User: Which surface of the target, a YlxR family protein from Micrococcales, does this antibody Fv cover?

Target: MRTCVGCRRRDSQSNLLRVVRTSSGRLQADVRHCMPGRGAWLHPDRACLASALRRGGFSRSFRGEADASGLEDQIMFDAPAVSVGNNAREQPESRSDT

Starting binder: VH: QVQLQQPGTDLVKPGASVKLSCKASGYISKYAFLHWVKQRPGQGLEWIGNILPYYGDTNQNEKFKNKATLTVDKSSSTAYMHLSSLTSEDSAVYYCAIDEDLLDYWGQGTTLTVSS VL: DIVMTQSQKFMSTSVGDRVSVTCKASQNIEIDVAWYQQKPGQSPKALIYSANKRQSGVPDRFTGSGSGTDFTLTISDVQSEDLTEYFCEQVFLPPDTFGGGTKLEIK

A model of the two together, with the target as the first chain:
Amino acid sequence: MRTCVGCRRRDSQSNLLRVVRTSSGRLQADVRHCMPGRGAWLHPDRACLASALRRGGFSRSFRGEADASGLEDQIMFDAPAVSVGNNAREQPESRSDT
Amino acid sequence: QVQLQQPGTDLVKPGASVKLSCKASGYISKYAFLHWVKQRPGQGLEWIGNILPYYGDTNQNEKFKNKATLTVDKSSSTAYMHLSSLTSEDSAVYYCAIDEDLLDYWGQGTTLTVSS
Amino acid sequence: DIVMTQSQKFMSTSVGDRVSVTCKASQNIEIDVAWYQQKPGQSPKALIYSANKRQSGVPDRFTGSGSGTDFTLTISDVQSEDLTEYFCEQVFLPPDTFGGGTKLEIK
């Protein structure tokens, strides 16, 4: 469970995008959760990104300047919960009627 | 700099629906939120929700999930809030407000009266 | 939901005084507080954001302070136009929530 820096709600890491700050200070999406350093976590939706950008969520998480240039272009805003969640009403293969 | 124009009053009957409008001028930022706020007489302010007018994405207060629907018509630069199944509890002033470059701009509010 | 409490609904003051309006959050909200002024028949006007940052065009007699759970709006050298109502708002966690308001009245 991690906290989204946009909406500040907790969610499983499978629903969140990890964002890292590189040595140059630029933010990058870390889709495979393999990049070194401090990570921030974000729901991959436009409202959470906008909130994080407007409210200084990344600067607070990284305790310093964070360059979000180009971060939006690295985010796939499609909702992954349809493919993995058991609570979705419209997930035929995930119904788990067992 | 940004201006938000709302109709001053609207009078509706119980059980009906209404669509409140908020027309923006000078508003362009793709990360700016447009908020809707309710104020009943003698009560405080209640946040209904917001919308990203550039993208259409919304966040709503769960209390208003089945009451209010937020939309934007980009071609007219107008945000809308649809209120359904109106009761006397919905009589209030409804504000739209926008944060743009850390500035808050409020509309003048629409006074909605639900009267039998 | 985060509850924002303004414990005094009314406060009496005089022109030229210094007055402090308080707001308490039900949990730690860091600095994610805004303050608003509302005159009768008008929409709210933003005064302070991020607990202590003044909006453009707001006179410097308005100052904000606090972090965590306890926040204060201080008005130094109160003017007659300041004798109106003030609200705090938390913007830390949706849904956004407001304090119940504090009316400043002439003594």

Advisor: It covers a helical patch and neighboring arginines. VH lies over the target's Arg46, Ala47, Ala50, Leu53 and Glu72, while VL faces Arg8, Arg9, Arg55 and Arg60. Numbering is sequential along each chain. Every structure and binding effect here is computed, not measured.

User: Does VH tyrosine 31 to tryptophan improve affinity?

Advisor: Yes, predicted affinity improves. In CDR-H1, Tyr31 packs against the target's Ala50, Leu53 and Glu72 and hydrogen-bonds to Glu72. Tryptophan keeps all that and reaches Arg46 and Leu49, so its broader ring probably covers the helix better. VH Asp57 also meets Arg46, while VH Leu52 leaves Ala47 and VH Tyr55 loses its hydrogen bond to Glu72. This variant becomes the incumbent.

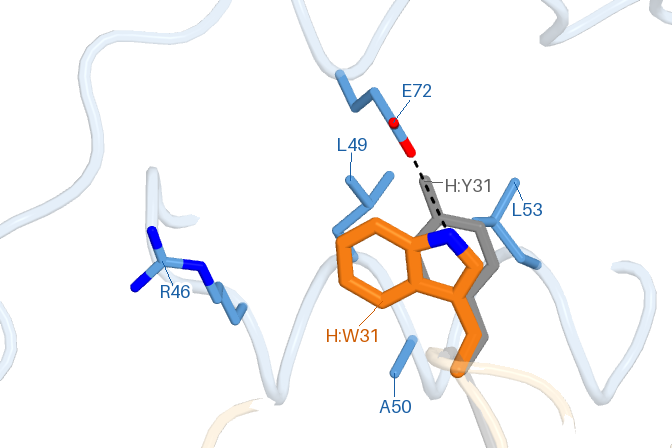
VH tyrosine 31 to tryptophan, the old binder overlaid on the new pose, with the old side chain gray, the new orange, and target Arg46, Leu49, Ala50, Leu53 and Glu72 blue. Only one of the repeated predictions is pictured each time, with dashes for its possible hydrogen bonds; the text goes by what most predictions agree on, which may be fewer bonds.

User: Determine whether binding rises after VH tyrosine 27 to arginine.

Advisor: No, it stays flat in the prediction. Neither residue makes steady target contact from this CDR-H1 position, so the new charge apparently finds no lasting partner. Tyr27 stays.

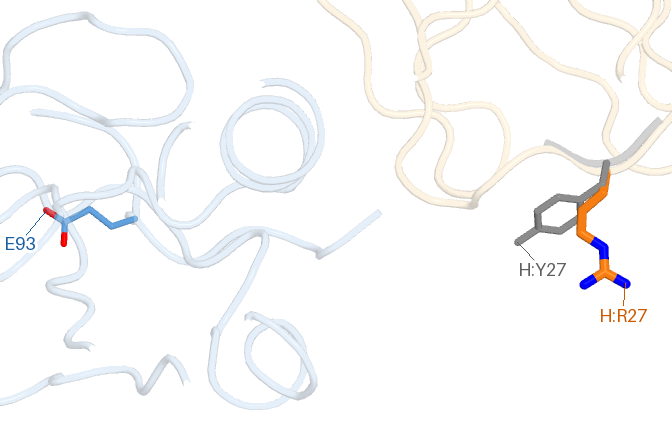
VH tyrosine 27 to arginine, with target Glu93.

User: Could VH aspartate 99 to glutamate, with VL glutamate 30 to glycine, cost the binder some grip?

Advisor: No, the modelled grip stays about as before. In CDR-H3, Asp99 packs and forms a salt bridge with the target's Arg54, whereas the longer glutamate pairs with Arg55. In CDR-L1, glycine gives up Glu30's bridges to Arg8 and Arg60. The pose shifts and VL Leu93 leaves Arg9. Either the lost contacts matter little or the changes offset each other. Neither edit is kept.

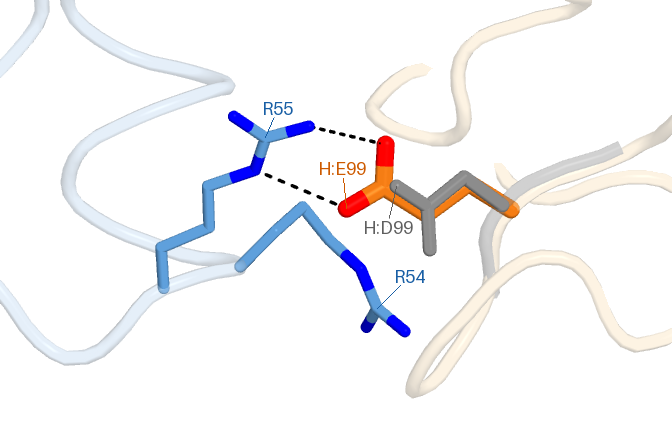
VH aspartate 99 to glutamate, with target Arg54 and Arg55.

User: Is affinity improved by VH tyrosine 27 to phenylalanine?

Advisor: No, computed affinity is steady. Removing the hydroxyl leaves this position still without a stable target contact, and the incumbent stands.

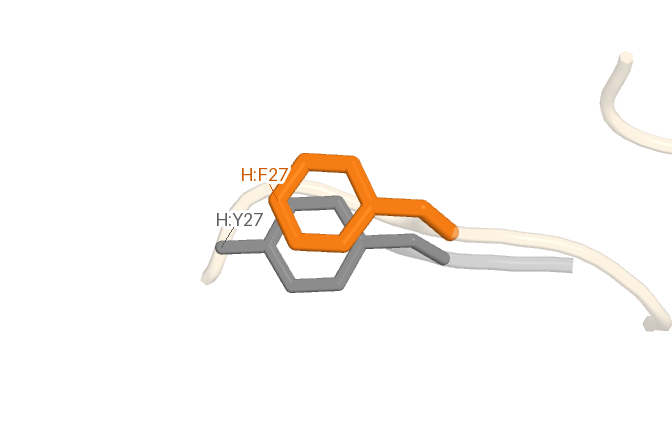
VH tyrosine 27 to phenylalanine, the old binder overlaid on the new pose, with no target residue close enough to draw.

User: Does binding rise after VL valine 91 to aspartate?

Advisor: Yes, it is predicted to rise. In the incumbent, this CDR-L3 valine only grazes the target's Arg55. Aspartate forms a salt bridge with it, and a carboxylate plausibly suits these arginine-rich surroundings better than a hydrocarbon. The pose shifts and VL Glu30 loses its bridge to Arg8. Asp91 is carried forward.

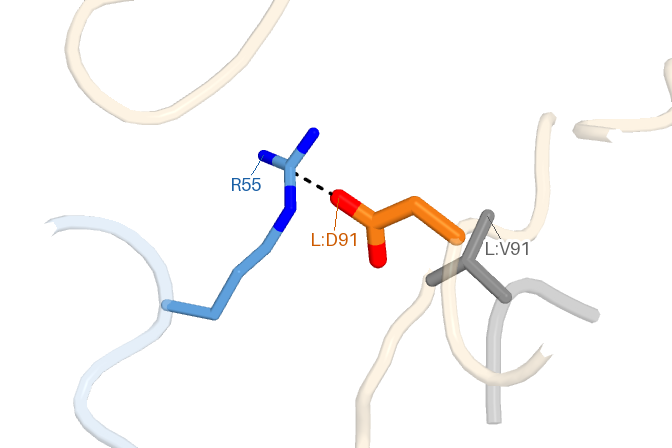
VL valine 91 to aspartate, with target Arg55.

User: Could VH leucine 52 to phenylalanine and VH tyrosine 55 to phenylalanine loosen the grip?

Advisor: Yes, the predicted grip loosens sharply. In CDR-H2, Leu52 rests on the target's Arg46 and Ala50, and Tyr55 on Arg46. The variant cannot be placed reliably, so its contacts are unknown. A rigid ring at 52 might crowd the helix, but the missing hydroxyl at 55 could also matter. Both edits are dropped.

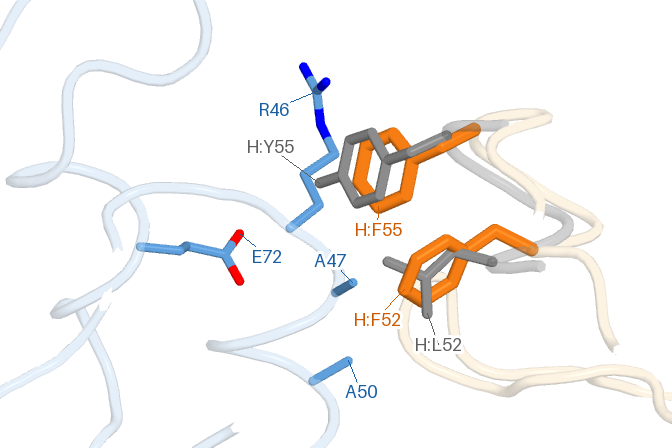
VH leucine 52 and tyrosine 55, each to phenylalanine, with target Arg46, Ala47, Ala50 and Glu72.

User: Tell me whether VH tryptophan 31 to tyrosine, with VH glutamate 100 to glutamine, improves affinity.

Advisor: No, predicted affinity drops. Tyrosine retains the target's Leu49, Ala50, Leu53 and Glu72 but loses Arg46. In CDR-H3, Gln100 lacks Glu100's faint touch on Arg54. The pose shifts, restoring the VH Tyr55 hydrogen bond to Glu72 and the VL Glu30 bridge to Arg8. The drop fits tryptophan's earlier advantage, although glutamine may contribute. The incumbent stays.

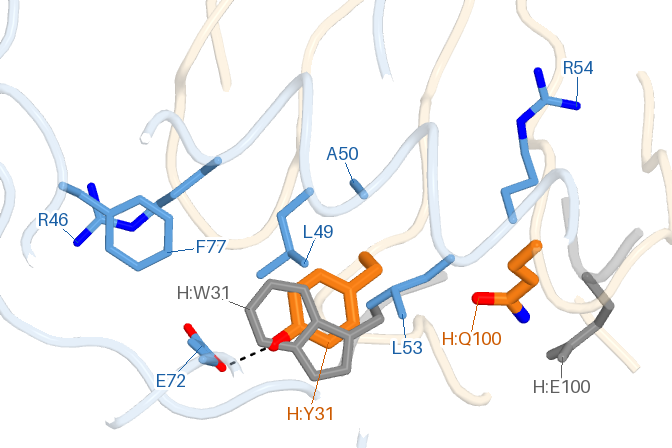
VH tryptophan 31 to tyrosine and glutamate 100 to glutamine, with target residues including Arg46, Leu49, Arg54 and Glu72.

User: Determine whether binding rises after three VH edits: lysine 30 to arginine, leucine 52 to glycine and tyrosine 54 to histidine.

Advisor: No, it falls steeply in the prediction. In the incumbent, Lys30 pairs with the target's Glu72, Leu52 covers Arg46 and Ala50, and Tyr54 has no steady contact. No dependable pose emerges for the variant. Glycine removes a packing side chain and may loosen the loop, but no single edit can be blamed. None is kept.

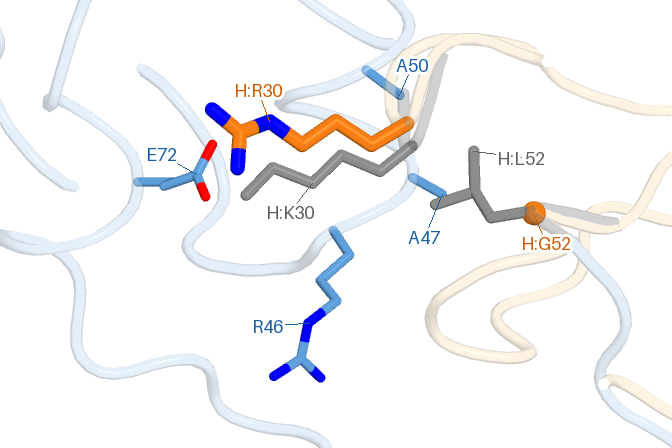
VH lysine 30 to arginine and leucine 52 to glycine, laid onto the earlier design's pose, with target Arg46, Ala47, Ala50 and Glu72.

User: Could VL glutamate 30 to glutamine cost some grip?

Advisor: No, the expected grip is about the same. As the pose shifts, the salt bridge to the target's Arg60 becomes a hydrogen bond, suggesting that charge is dispensable here. Glu30 stays.

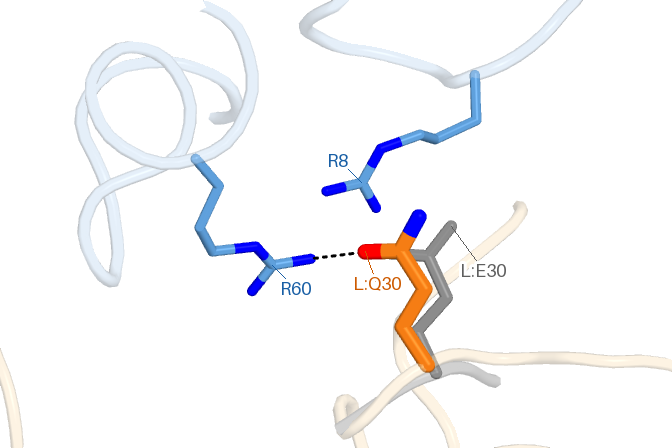
VL glutamate 30 to glutamine, with target Arg8 and Arg60.

User: Do VL phenylalanine 92 to tryptophan and VL proline 94 to tyrosine improve affinity?

Advisor: Yes, modelled affinity improves. Either CDR-L3 ring at 92 packs on the target's Arg8, and either residue at 94 makes a backbone hydrogen bond to Arg9. These unchanged contacts don't explain the gain. The pose shifts, and replacing proline may let the loop settle differently. Both edits join the incumbent.

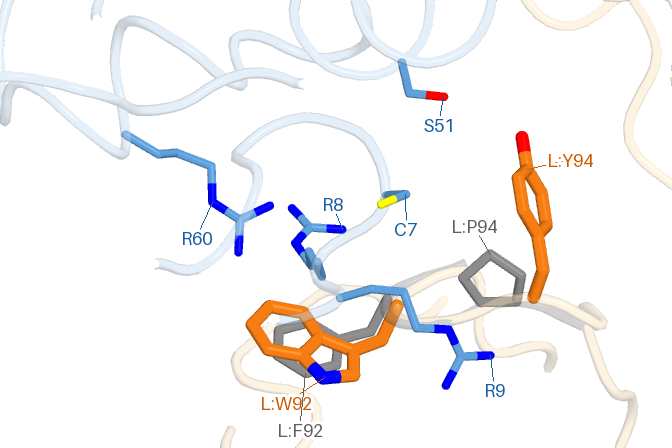
VL phenylalanine 92 to tryptophan and proline 94 to tyrosine, with target Cys7, Arg8, Arg9, Ser51 and Arg60.

User: Does binding rise after VL glutamate 30 to aspartate?

Advisor: No, computed binding stays flat. The shorter acid still bridges to the target's Arg60 in a shifted pose, so length seems to matter little here. The incumbent is unchanged.

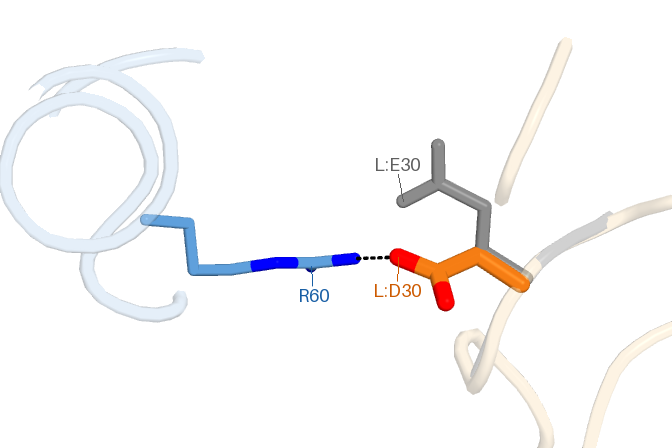
VL glutamate 30 to aspartate, with target Arg60.

User: Could VL tryptophan 92 to phenylalanine weaken the grip?

Advisor: No, the predicted grip holds. The pose shifts, but the smaller ring still lies against the target's Arg8, as aromatics often do with arginine. This points to Tyr94 as the likelier source of the earlier paired gain. Trp92 remains.

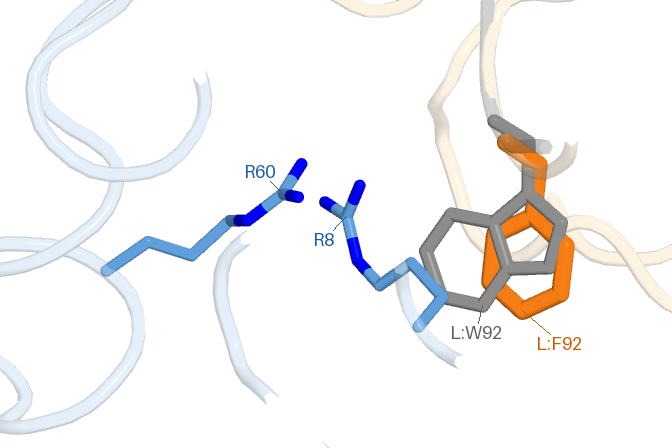
VL tryptophan 92 to phenylalanine, with target Arg8 and Arg60.

User: Is affinity better with VH tyrosine 55 to threonine?

Advisor: No, it is predicted to drop. Threonine still touches the target's Arg46, while the pose shifts and VH Tyr54 moves onto Arg46 and Glu72, hydrogen-bonding to the latter. A small branched side chain may cover arginine less well than a ring, though the contacts alone don't explain the loss. Tyr55 stays.

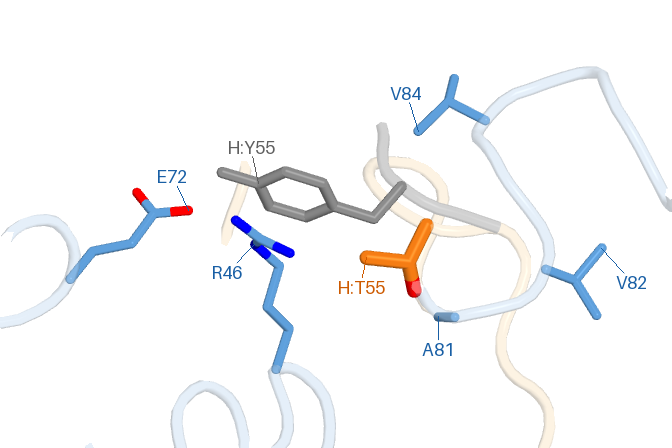
VH tyrosine 55 to threonine, with target residues including Arg46 and Glu72.

User: Determine whether binding rises after VH aspartate 101 to lysine.

Advisor: No, modelled binding stays level. In CDR-H3, Asp101 only brushes the target's Leu53, Arg54 and Arg55, while Lys101 makes a backbone hydrogen bond to Arg54. The pose shifts, and VL Asp91 trades its salt bridge with Arg55 for a backbone hydrogen bond. Charge at 101 appears unimportant, and the edit is set aside.

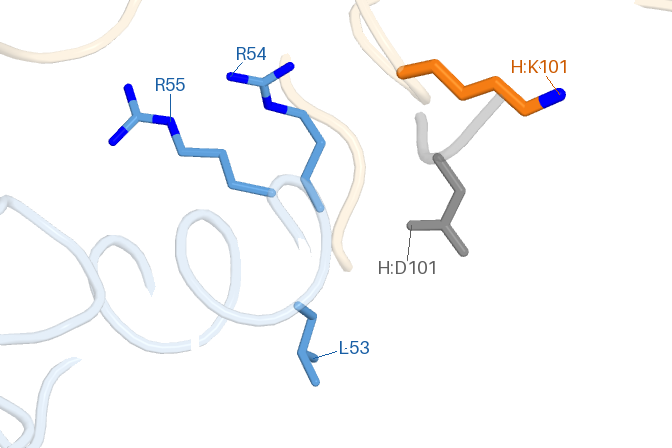
VH aspartate 101 to lysine, with target Leu53, Arg54 and Arg55.

User: Could VH aspartate 101 to asparagine cost any grip?

Advisor: No, the computed grip is much as before. Asparagine keeps only a glancing contact with the target's Arg54. The pose shifts and VL Asp91 makes the same trade, so its benefit may not rest on that one salt bridge. Asp101 stays.

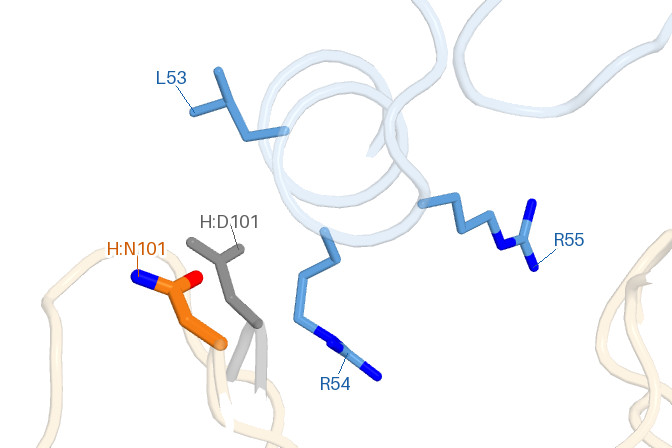
VH aspartate 101 to asparagine, with target Leu53, Arg54 and Arg55.

User: Does affinity improve with VH leucine 52 to methionine, VH glutamate 100 to aspartate and VL isoleucine 31 to leucine?

Advisor: No, expected affinity drops. In a shifted pose, Met52 keeps the target's Arg46 but exchanges Ala50 for Ala47. Asp100 loses Glu100's light touch on Arg55, and in CDR-L1, Leu31 only skims Arg60, where isoleucine packs. Poorer fit at either hydrophobic position could be responsible. All three are discarded.

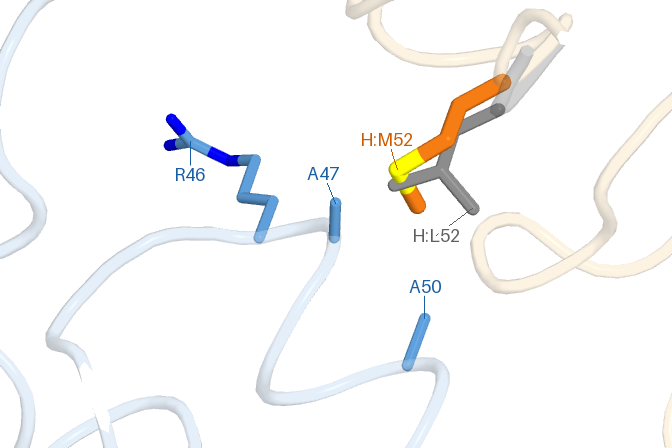
VH leucine 52 to methionine, with target Arg46, Ala47 and Ala50.

User: Does binding rise after VH serine 29 to glycine, VH glutamate 100 to lysine and VL aspartate 96 to tyrosine?

Advisor: Yes, predicted binding rises. Position 29 in CDR-H1 has no steady contact either way. Lys100 grazes the target's Arg54, whereas Glu100 grazes Arg55. In CDR-L3, Tyr96 just reaches Arg54, where aspartate has no lasting contact. The pose shifts and VH Asp57 gains a salt bridge to Arg46, so the benefit may be indirect, and no edit can be singled out. All three are kept.

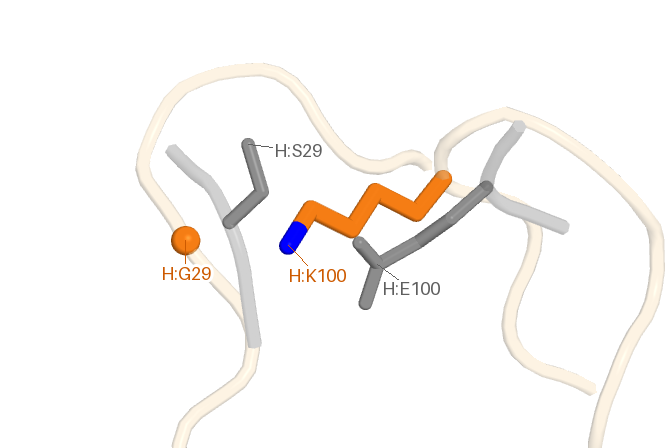
VH glutamate 100 to lysine and serine 29 to glycine, with no target residue close enough to draw.

User: Which design is best overall?

Advisor: That last variant, which is predicted to bind far better than the start, with moderate confidence in its interface. It carries VH Gly29, Trp31 and Lys100, and VL Asp91, Trp92, Tyr94 and Tyr96.

Final binder: VH: QVQLQQPGTDLVKPGASVKLSCKASGYIGKWAFLHWVKQRPGQGLEWIGNILPYYGDTNQNEKFKNKATLTVDKSSSTAYMHLSSLTSEDSAVYYCAIDKDLLDYWGQGTTLTVSS VL: DIVMTQSQKFMSTSVGDRVSVTCKASQNIEIDVAWYQQKPGQSPKALIYSANKRQSGVPDRFTGSGSGTDFTLTISDVQSEDLTEYFCEQDWLYPYTFGGGTKLEIK

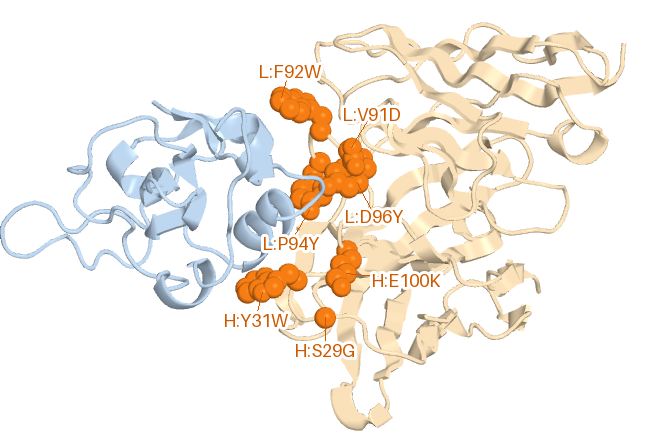
The final complex, target pale blue and binder pale orange, with side chains that differ from the start as orange spheres.

User: What does this target want from a binder?

Advisor: The predictions favor broad packing on its helical patch. Tryptophan suits VH 31, finally spanning the target's Arg46, Leu49, Ala50, Leu53, Glu72 and Phe77. Beside it, VH Phe33, Leu52 and Tyr55 cover the helix, and VH Lys30 pairs with Glu72.

They also favor well-placed acids facing the target's arginines, most clearly VL Asp91 by Arg54 and Arg55. VH Asp57 pairs with Arg46, VH Asp99 with Arg54, and VL Asp32 with Arg8 and Arg60, though none is tested alone. Either tryptophan or phenylalanine serves at VL 92, with tyrosine apparently preferred over proline at VL 94.

Extra negative charge is no general recipe, since VL 30 and VH 101 tolerate losing theirs, and edits at VH 27 change little. Avoid threonine at VH 55, and be wary of replacing VH Leu52: every variant doing so is predicted to bind worse, although each carries other edits too.